# Antibody Fv designs against a transposase zinc-binding domain-containing protein

The target was a transposase zinc-binding domain-containing protein from Pirellulaceae.

Target sequence: MNVPTASLAAASDAMQQLNQQLNHLQRSIRQAIEAYLHSMVGQSFGTVAENQQFVRSVQALLESHGLRVRCPECGHPAILRCSRSRGSVGGVFVFDHYIQGRRTFHGGGSTLPKVSVIAKPARRSASAAS

Starting heavy chain (HC) and light chain (LC) variable domains, each numbered sequentially: VH: QVQLQESGPGLVKPSETLSLTCTVSGFSLSYYYLHWVRQAPGKGLEWLGVIDSDGETYYNTPFTSRLTISVDTSKNQFSLKLSSVTAADTAVYYCARDDFEGFDHWGQGTLVTVSS VL: EIVLTQSPDFQSVTPKEKVTITCRASQSVDDELHWYQQKPDQSPKLLIKHATTLESGIPSRFSGSGSGTDFTLTINSLEAEDAATYYCQQGLQMPLTFGQGTKLEIK

Folding the sequences together gives this model.
Amino acid sequence: MNVPTASLAAASDAMQQLNQQLNHLQRSIRQAIEAYLHSMVGQSFGTVAENQQFVRSVQALLESHGLRVRCPECGHPAILRCSRSRGSVGGVFVFDHYIQGRRTFHGGGSTLPKVSVIAKPARRSASAAS
Amino acid sequence: QVQLQESGPGLVKPSETLSLTCTVSGFSLSYYYLHWVRQAPGKGLEWLGVIDSDGETYYNTPFTSRLTISVDTSKNQFSLKLSSVTAADTAVYYCARDDFEGFDHWGQGTLVTVSS
Amino acid sequence: EIVLTQSPDFQSVTPKEKVTITCRASQSVDDELHWYQQKPDQSPKLLIKHATTLESGIPSRFSGSGSGTDFTLTINSLEAEDAATYYCQQGLQMPLTFGQGTKLEIK
């Protein structure tokens, strides 16, 4: 009996099917994270320290799934932070980034903003060299 | 609990490449910018460059042709390579973290001597 | 590039006296000016962030003032442990830069 050698075409089709399933799972993960973050819009945990701990946990969650915060005003990747502010006991939430070498921040509301996420960009040696 | 630790060879020959690694723990790389700063013996602090967890970098002007900073978030490490070194590159090299509130944590520093 | 010029380069001071160190920026850095202390054979330590905000754990005898281009670090009753080199640093515009440093010694 000839043991059929695995067809390259059949193996390739199975791998394509697997890749499609993985892409669906990755989209589902992103959607679940965004739904959770959307459910948190308008909240504050009452102190700067607690709000800072929450946004640090959000960043860690995003990192573990290859995601970054996208700034809603400019679209650049950003760090979501909570900073002290007079007039707000829980601080203010900002999207903090360097844009063309200059520190720039957006946001500044006293409660959690809507957070969009993007895939973490691949490392680019050419942008590092200039 | 937050720690940064530089590592690498302490002696490098002229014209070769200086290579250092900073290993971090106790914080998420996604929340911080990661900097390299050096200090020649008896001299002041000199900023070399920065990288974020996505690998986006900015280098100080004198170093743009010789310096490469890279990050490996799976290992909690970021690295510095400085090519074509001379005696002028002899310094203590520090890594530091930054969340726009100043450099609040630094590594202990590692001396790199460039000598034949 | 933003140049930070500190004054003085060196000062020998008596314990309990007030010490003032200045940092002048070649162009405005808003409030993105930080101060560090460095003792011999140690890493720099953040003292003051955003020109005026004391870092957690730093003694209240340290204070910072200024905005724009002219900044001051003040030690209002110098202690022996304050003998160190002090640096200002701007975080507004890359390349980020440090002042040349101010070394304080105790008489």
């Amino acid at each position: 009996m000839n043991v059929p050698t695995a067809s390259l075409a059949a193996a390739s089709d199975a791998m394509q099917q697997l890749n499609q399933q993985l892409n669906h799972l990755q989209r589902s993960i992103r959607q679940a994270i965004e739904a959770y973050l959307h459910s948190m819009v308008g909240q504050s945990f009452g102190t700067v320290a607690e709000n800072q701990q929450f946004v640090r946990s959000v960043q860690a969650l995003l990192e573990s799934h290859g995601l970054r915060v996208r700034c809603p005003e400019c679209g650049h990747p950003a760090i979501l932070r909570c900073s002290r502010s007079r007039g707000s006991v829980g601080g203010v939430f900002v999207f903090d980034h360097y844009i063309q070498g200059r520190r720039t921040f957006h946001g500044g509301g006293s409660t959690l903003p809507k957070v969009s996420v993007i895939a973490k960009p691949a490392r680019r040696s050419a942008s590092a060299a200039s | 609990q937050v720690q940064l630790q530089e590592s690498g060879p302490g002696l490098v020959k002229p014209s070769e490449t200086l290579s250092l690694t900073c290993t971090v723990s106790g914080f998420s790389l996604s929340y911080y910018y990661l900097h390299w700063v050096r200090q020649a013996p008896g001299k002041g602090l000199e900023w070399l460059g920065v990288i974020d967890s996505d690998g986006e970098t900015y280098y100080n002007t004198p170093f743009t042709s010789r310096l490469t900073i890279s990050v490996d978030t799976s290992k909690n490490q970021f690295s510095l390579k400085l090519s074509s070194v001379t005696a002028a590159d002899t310094a203590v090299y520090y890594c530091a973290r930054d969340d726009f509130e100043g450099f609040d944590h630094w590594g202990q520093g590692t001396l790199v001597t460039v000598s034949s | 590039e933003i140049v930070l010029t500190q004054s003085p380069d060196f000062q020998s001071v008596t314990p309990k006296e007030k010490v003032t160190i200045t940092c002048r920026a070649s162009q405005s850095v808003d409030d993105e000016l930080h101060w560090y202390q460095q003792k011999p054979d140690q890493s720099p330590k953040l003292l003051i962030k955003h020109a005026t905000t004391l870092e957690s754990g730093i003694p209240s005898r340290f204070s910072g003032s200024g905005s724009g281009t002219d900044f001051t670090l003040t030690i209002n009753s110098l202690e022996a442990e304050d003998a160190a080199t002090y640096y200002c640093q701007q975080g507004l515009q890359m390349p980020l830069t440090f002042g040349q440093g101010t070394k304080l010694e105790i008489k």

All structures and binding effects were computed estimates that would need confirmation by experiment.

## Design 1. HC Y31A + LC L92W

With HC Y31A + LC L92W, the binder was predicted to bind worse than the reference (the best design so far, initially the starting Fv). HC Y31, in CDR-H1, had rested against target V55, R56, Q59, I79 and R81. LC L92, in CDR-L3, had lain against target R102 and formed a backbone-to-backbone hydrogen bond with target R103. The variant could not be placed reliably on the target. Either the loss of the tyrosine ring or the bulk of tryptophan may have been responsible.

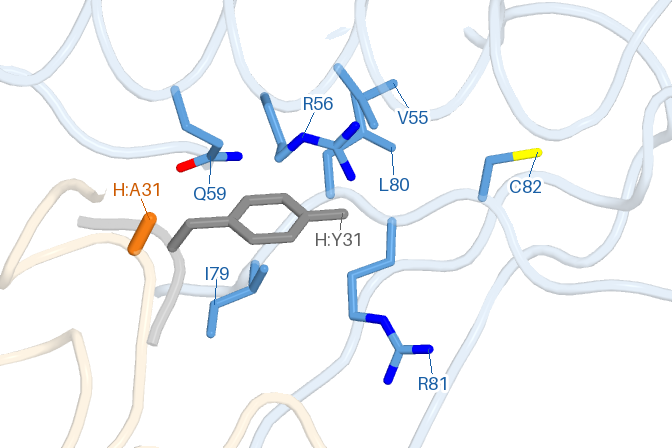
HC Y31A is overlaid on the reference pose near target R56, Q59, I79 and R81, with the old side chain gray, the new one orange and target residues blue. The close-ups each come from a single predicted structure, whose polar contacts are dashed; some don't hold up in repeat predictions, and the text doesn't count them.

## Design 2. HC E56D + LC L92F

On this prediction, HC E56D + LC L92F made binding much weaker. HC E56, in CDR-H2, had made no consistent contact with the target, whereas LC L92 had engaged target R102 and R103. This cast suspicion on the rigid phenylalanine ring, but the changes were not separated and the variant's binding geometry was uncertain.

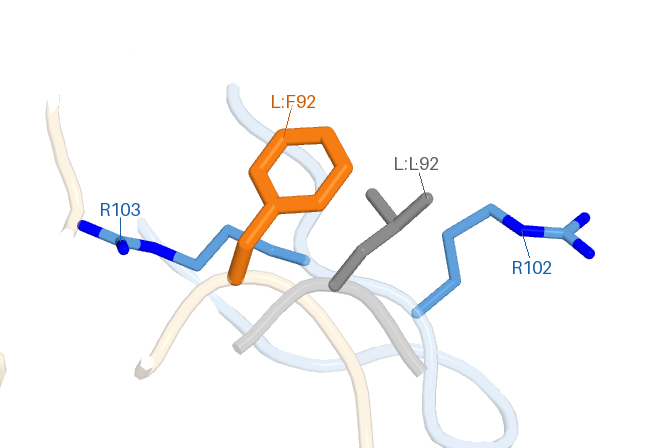
LC L92F is shown with target R102 and R103.

## Design 3. HC D54Y + HC F100Y

Variant HC D54Y + HC F100Y was computed to bind about on par with the reference. In CDR-H2, HC D54 had contacted target P121 and formed a salt bridge with target R68. Tyrosine stayed against R68 without the charge pairing and hydrogen-bonded to target Q59.

In CDR-H3, HC F100 had nestled among target R81, D96, H97, Y98 and R103, with a backbone hydrogen bond to R103. The more polar tyrosine contacted only target R103 and F105. Target R103 also exchanged its salt bridge with LC E32 for one with HC D98 and gained contact with HC Y33. Gains and losses may have offset each other, and neither change was retained.

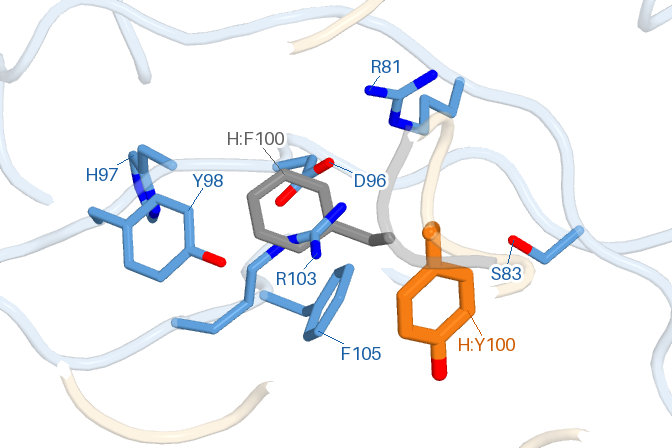
HC F100Y is shown with target R81, D96, H97, Y98, R103 and F105.

## Design 4. LC L92E

By the model's reckoning, LC L92E gave a far weaker binder than the reference. Glutamate might have seemed a natural partner for target R102 and R103, but no dependable complex emerged. Leucine had probably supplied a well-shaped nonpolar surface against R102, whose side chain offers a hydrocarbon stem as well as a charged tip.

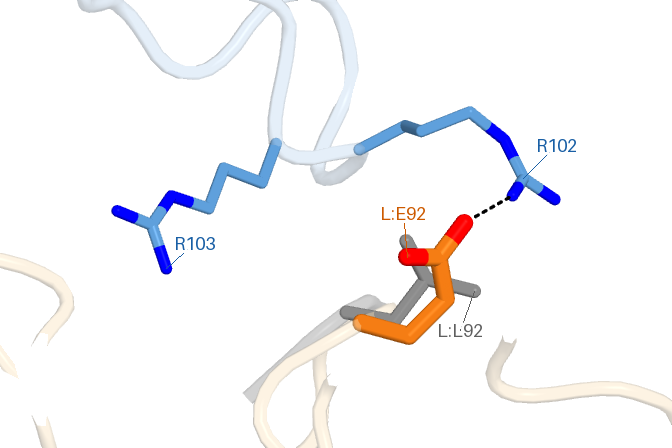
LC L92E is shown beside target R102 and R103.

## Design 5. HC Y31L

After HC Y31L, the binder showed a predicted loss of affinity relative to the reference. Tyrosine had spanned target helix residues R56 and Q59 and strand residues I79 and R81. Leucine, though hydrophobic, may have been a poor substitute for a flat ring on this partly polar surface. Its own contacts could not be assigned with confidence.

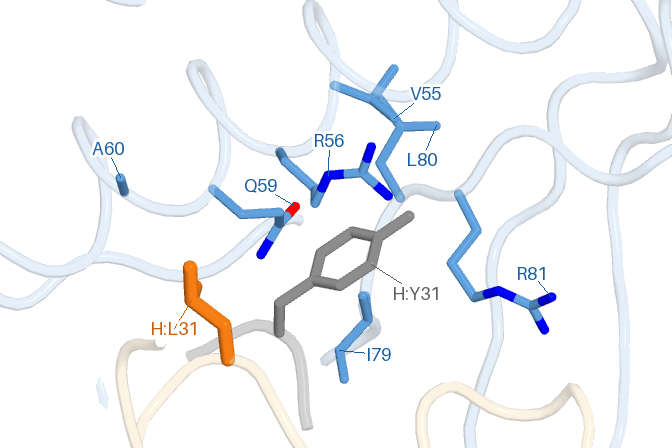
HC Y31L is shown with target V55, R56, Q59, I79 and R81.

## Design 6. HC D98I

HC D98I was predicted to be detrimental to binding. The CDR-H3 aspartate had only grazed target Y98, and the variant had no well-defined placement, so direct contacts did not explain the result. A branched, nonpolar side chain may have disturbed the loop or its polar surroundings.

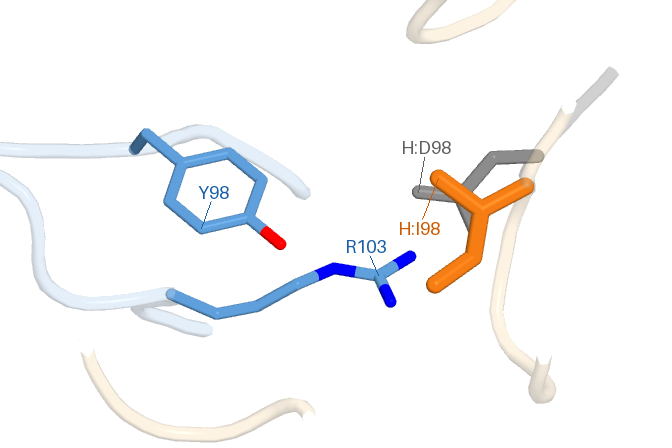
HC D98I is shown with target Y98 and R103.

## Design 7. HC Y31G + HC D54G

With HC Y31G + HC D54G, the binder was predicted to bind far better, and this design became the reference. The broad packing of HC Y31 and the salt bridge from HC D54 to target R68 both disappeared. HC G31 only brushed target Q59 and I79, as HC G54 did target R68 and P121.

The gains lay elsewhere in CDR-H1. HC S28 settled against target A60 and hydrogen-bonded to target E63, which also bonded to the backbone of HC L29. Glycine has no side chain and permits unusual backbone angles, so the paired changes may have let this loop sit better against the target helix.

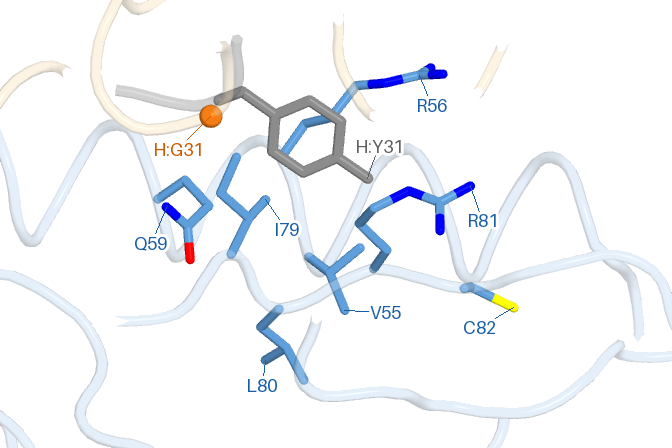
HC Y31G is shown with target R56, Q59, I79 and R81.

## Design 8. HC S30T + LC L92E

On this prediction, HC S30T + LC L92E made binding much weaker than in the new reference. HC S30 had hydrogen-bonded to target Q59 and E63, and LC L92 had still engaged target R102 and R103. No reliable arrangement was found for the variant. LC L92E had been strongly unfavorable alone and could have accounted for the result, leaving the effect of threonine's extra methyl group unknown.

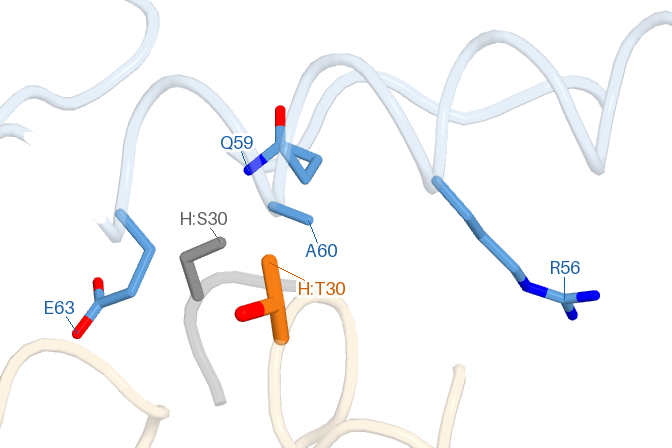
HC S30T is shown with target R56, Q59, A60 and E63.

## Design 9. HC G54D

Variant HC G54D was computed to bind more loosely than the reference. The restored aspartate recovered its salt bridge with target R68 and its contact with target P121. However, target E63 lost its hydrogen bonds to HC S28 and to the backbones of HC L29 and HC S30. This reversion isolated a benefit of HC G54 when HC G31 was present, and suggested that the salt bridge came at the expense of the fit of CDR-H1.

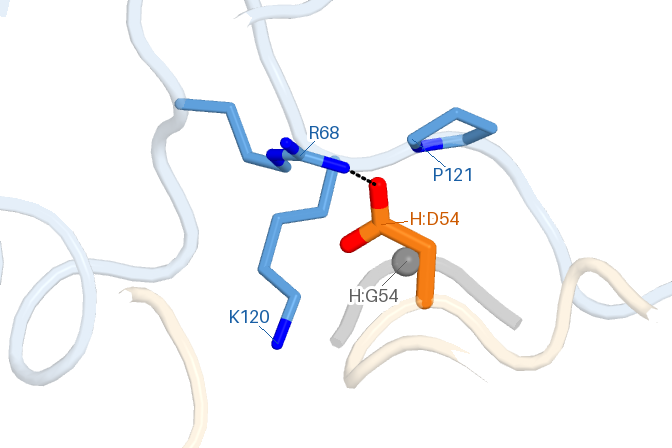
HC G54D is shown with target R68, K120 and P121.

## Design 10. HC L29F

By the model's reckoning, HC L29F gave about as good a binder as the reference, and it was not carried forward. HC L29 had bonded to target E63 through its backbone, whereas phenylalanine made only glancing contact with that residue. Neither the side chain nor that particular bond appeared decisive.

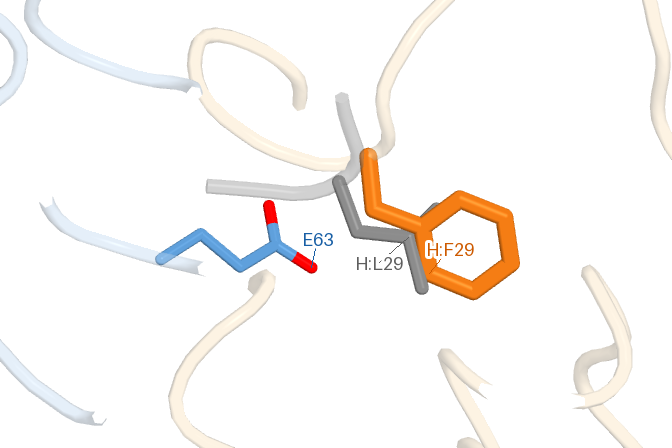
HC L29F is shown with target E63.

## Design 11. LC L96F

After LC L96F, the binder showed a predicted gain in affinity, and the change joined both glycines in the reference. The CDR-L3 leucine had scarcely reached target Y98. Phenylalanine packed against it, probably because the larger aromatic side chain filled space beside the tyrosine ring.

HC D98 also gained a hydrogen bond to target Y98, HC F100 reached target I79, and LC Q93 bonded to the backbone of target Q100. These gains apparently outweighed the hydrogen bonds lost between the HC S30 backbone and target Q59, HC S30 and target E63, and the LC G91 backbone and target Y98.

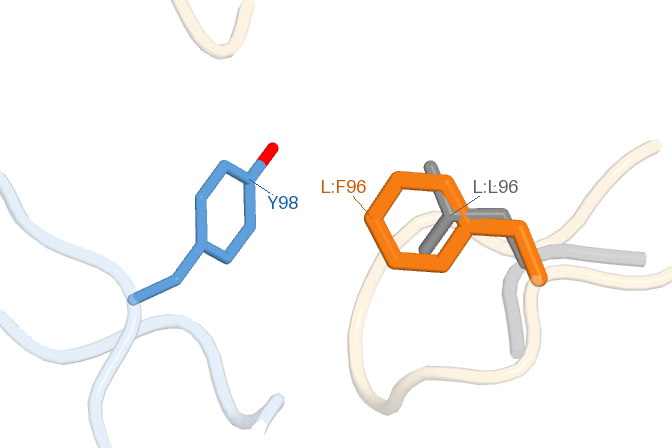
LC L96F is shown with target Y98.

## Design 12. HC E101G + LC Q93L

HC E101G + LC Q93L was predicted to be detrimental to binding relative to the reference. Glycine gave up the salt bridge from HC E101 to target R81 and only skimmed target R103. LC L93 remained against target R102 but lacked the amide for a hydrogen bond to the target Q100 backbone.

The binder also shifted. The HC G31 backbone bonded to target R81, and HC Y33 engaged target D96 and R103, while contacts from HC Y58 to target G101, HC D99 to target R81 and HC F100 to target I79 were lost. Removal of either polar side chain could have caused the decline.

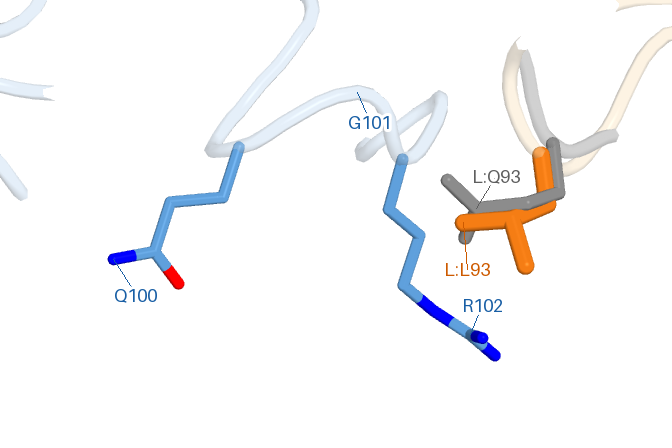
LC Q93L is shown with target Q100, G101 and R102.

## Design 13. HC S30L

With HC S30L, the binder was expected to bind worse. Leucine kept contact with target E63 but lost serine's hydrogen bond to the target Q59 backbone, and HC S28 no longer rested on target A60. A small side chain bearing a hydroxyl seemed better suited to this close approach to the helix.

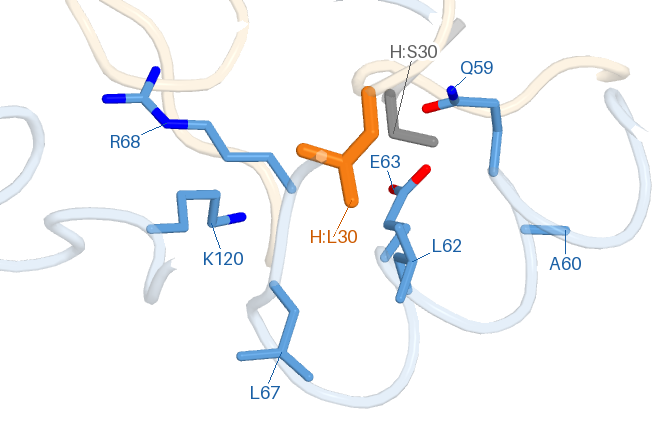
HC S30L is shown with target Q59, A60, L62 and E63.

## Design 14. LC G91D

On this prediction, LC G91D made binding weaker. Glycine had lain at the margin of target Y98 and R103. Aspartate gained a backbone hydrogen bond to target Y98, but the bonds from HC D98 to target Y98 and from LC H50 to target R103 were lost. The added bulk or charge may have unsettled this polar network.

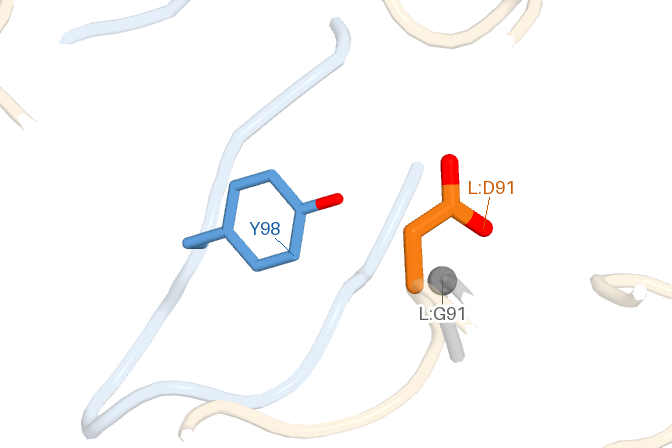
LC G91D is shown with target Y98.

## Design 15. HC G31Y + LC Q93M

Variant HC G31Y + LC Q93M was computed to bind far more loosely than the reference. Tyrosine again covered target R56, Q59, I79 and R81, while methionine kept contact with target R102 but lost the bond to target Q100. New backbone hydrogen bonds linked HC S30 to target Q59 and HC S53 to target K120. However, HC S28 lost its packing against target A60, as did HC E101 against target R81. The ring may have displaced its neighbors, although its effect could not be separated from the loss of the LC Q93 amide.

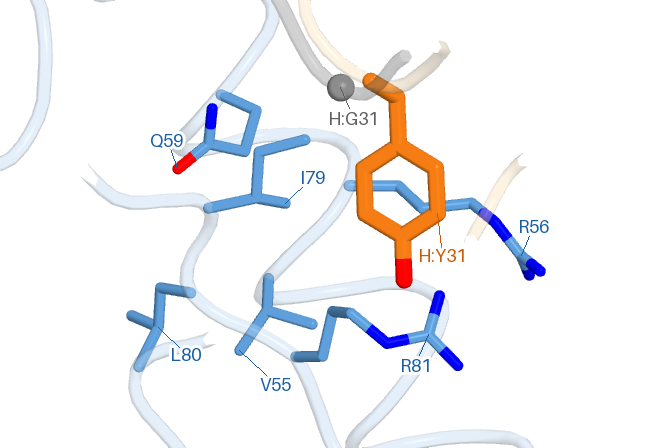
HC G31Y is shown with target R56, Q59, I79 and R81.

## Design 16. HC F100M

By the model's reckoning, HC F100M gave a far weaker binder than the reference. Methionine retained contact with target D96, H97, Y98 and R103, including the backbone hydrogen bond, but no longer reached target I79 or R81. The bonds from HC D98 to target Y98 and from LC H50 to target R103 also vanished. The broad, rigid ring had probably filled this site and supported its neighbors in a way that a flexible chain could not.

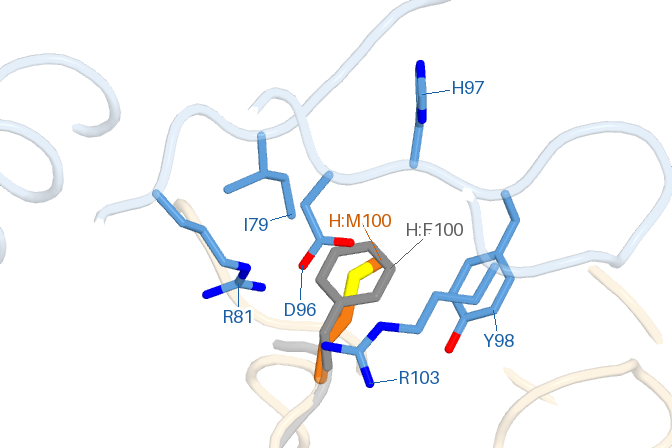
HC F100M is shown with target I79, R81, D96, H97, Y98 and R103.

## Final design and target preferences

The best design carried HC Y31G + HC D54G + LC L96F. It was predicted to bind far better than the starting Fv, with moderate confidence in the modelled interface.

Final sequence: VH: QVQLQESGPGLVKPSETLSLTCTVSGFSLSGYYLHWVRQAPGKGLEWLGVIDSGGETYYNTPFTSRLTISVDTSKNQFSLKLSSVTAADTAVYYCARDDFEGFDHWGQGTLVTVSS VL: EIVLTQSPDFQSVTPKEKVTITCRASQSVDDELHWYQQKPDQSPKLLIKHATTLESGIPSRFSGSGSGTDFTLTINSLEAEDAATYYCQQGLQMPFTFGQGTKLEIK

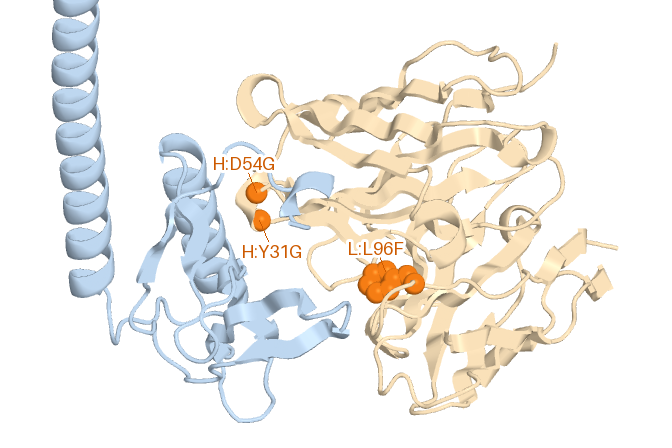
The final complex is shown with the target pale blue, the binder pale orange and the side chains that differ from the start as orange spheres.

The predictions favored aromatic packing around target Y98, supplied by phenylalanines at HC 100 and LC 96 and accompanied by HC Y33 and LC M94. At HC 100, methionine was strongly disfavored, and tyrosine was tolerated in the one pairing tried. Along target residues 100–103, the preferred design kept leucine at LC 92, glutamine at LC 93 and backbone hydrogen bonds from CDR-L3. At the target helix, the predictions favored serine at HC 30, together with the glycine pair at HC 31 and HC 54.

The favored design met the target's arginines with acidic side chains, pairing HC D52 with R68, HC E101 with R81 and LC E32 with R103, although none of these acids was changed alone. It also kept hydrogen bonds from HC D98 to target Y98 and from LC H50 to target R103. Further negative charge at HC 54, LC 91 or LC 92 was disfavored despite the nearby arginines. The predictions likewise argued against leucine at HC 30 or HC 31, isoleucine at HC 98 and, on the evidence of paired changes only, aromatic residues at LC 92.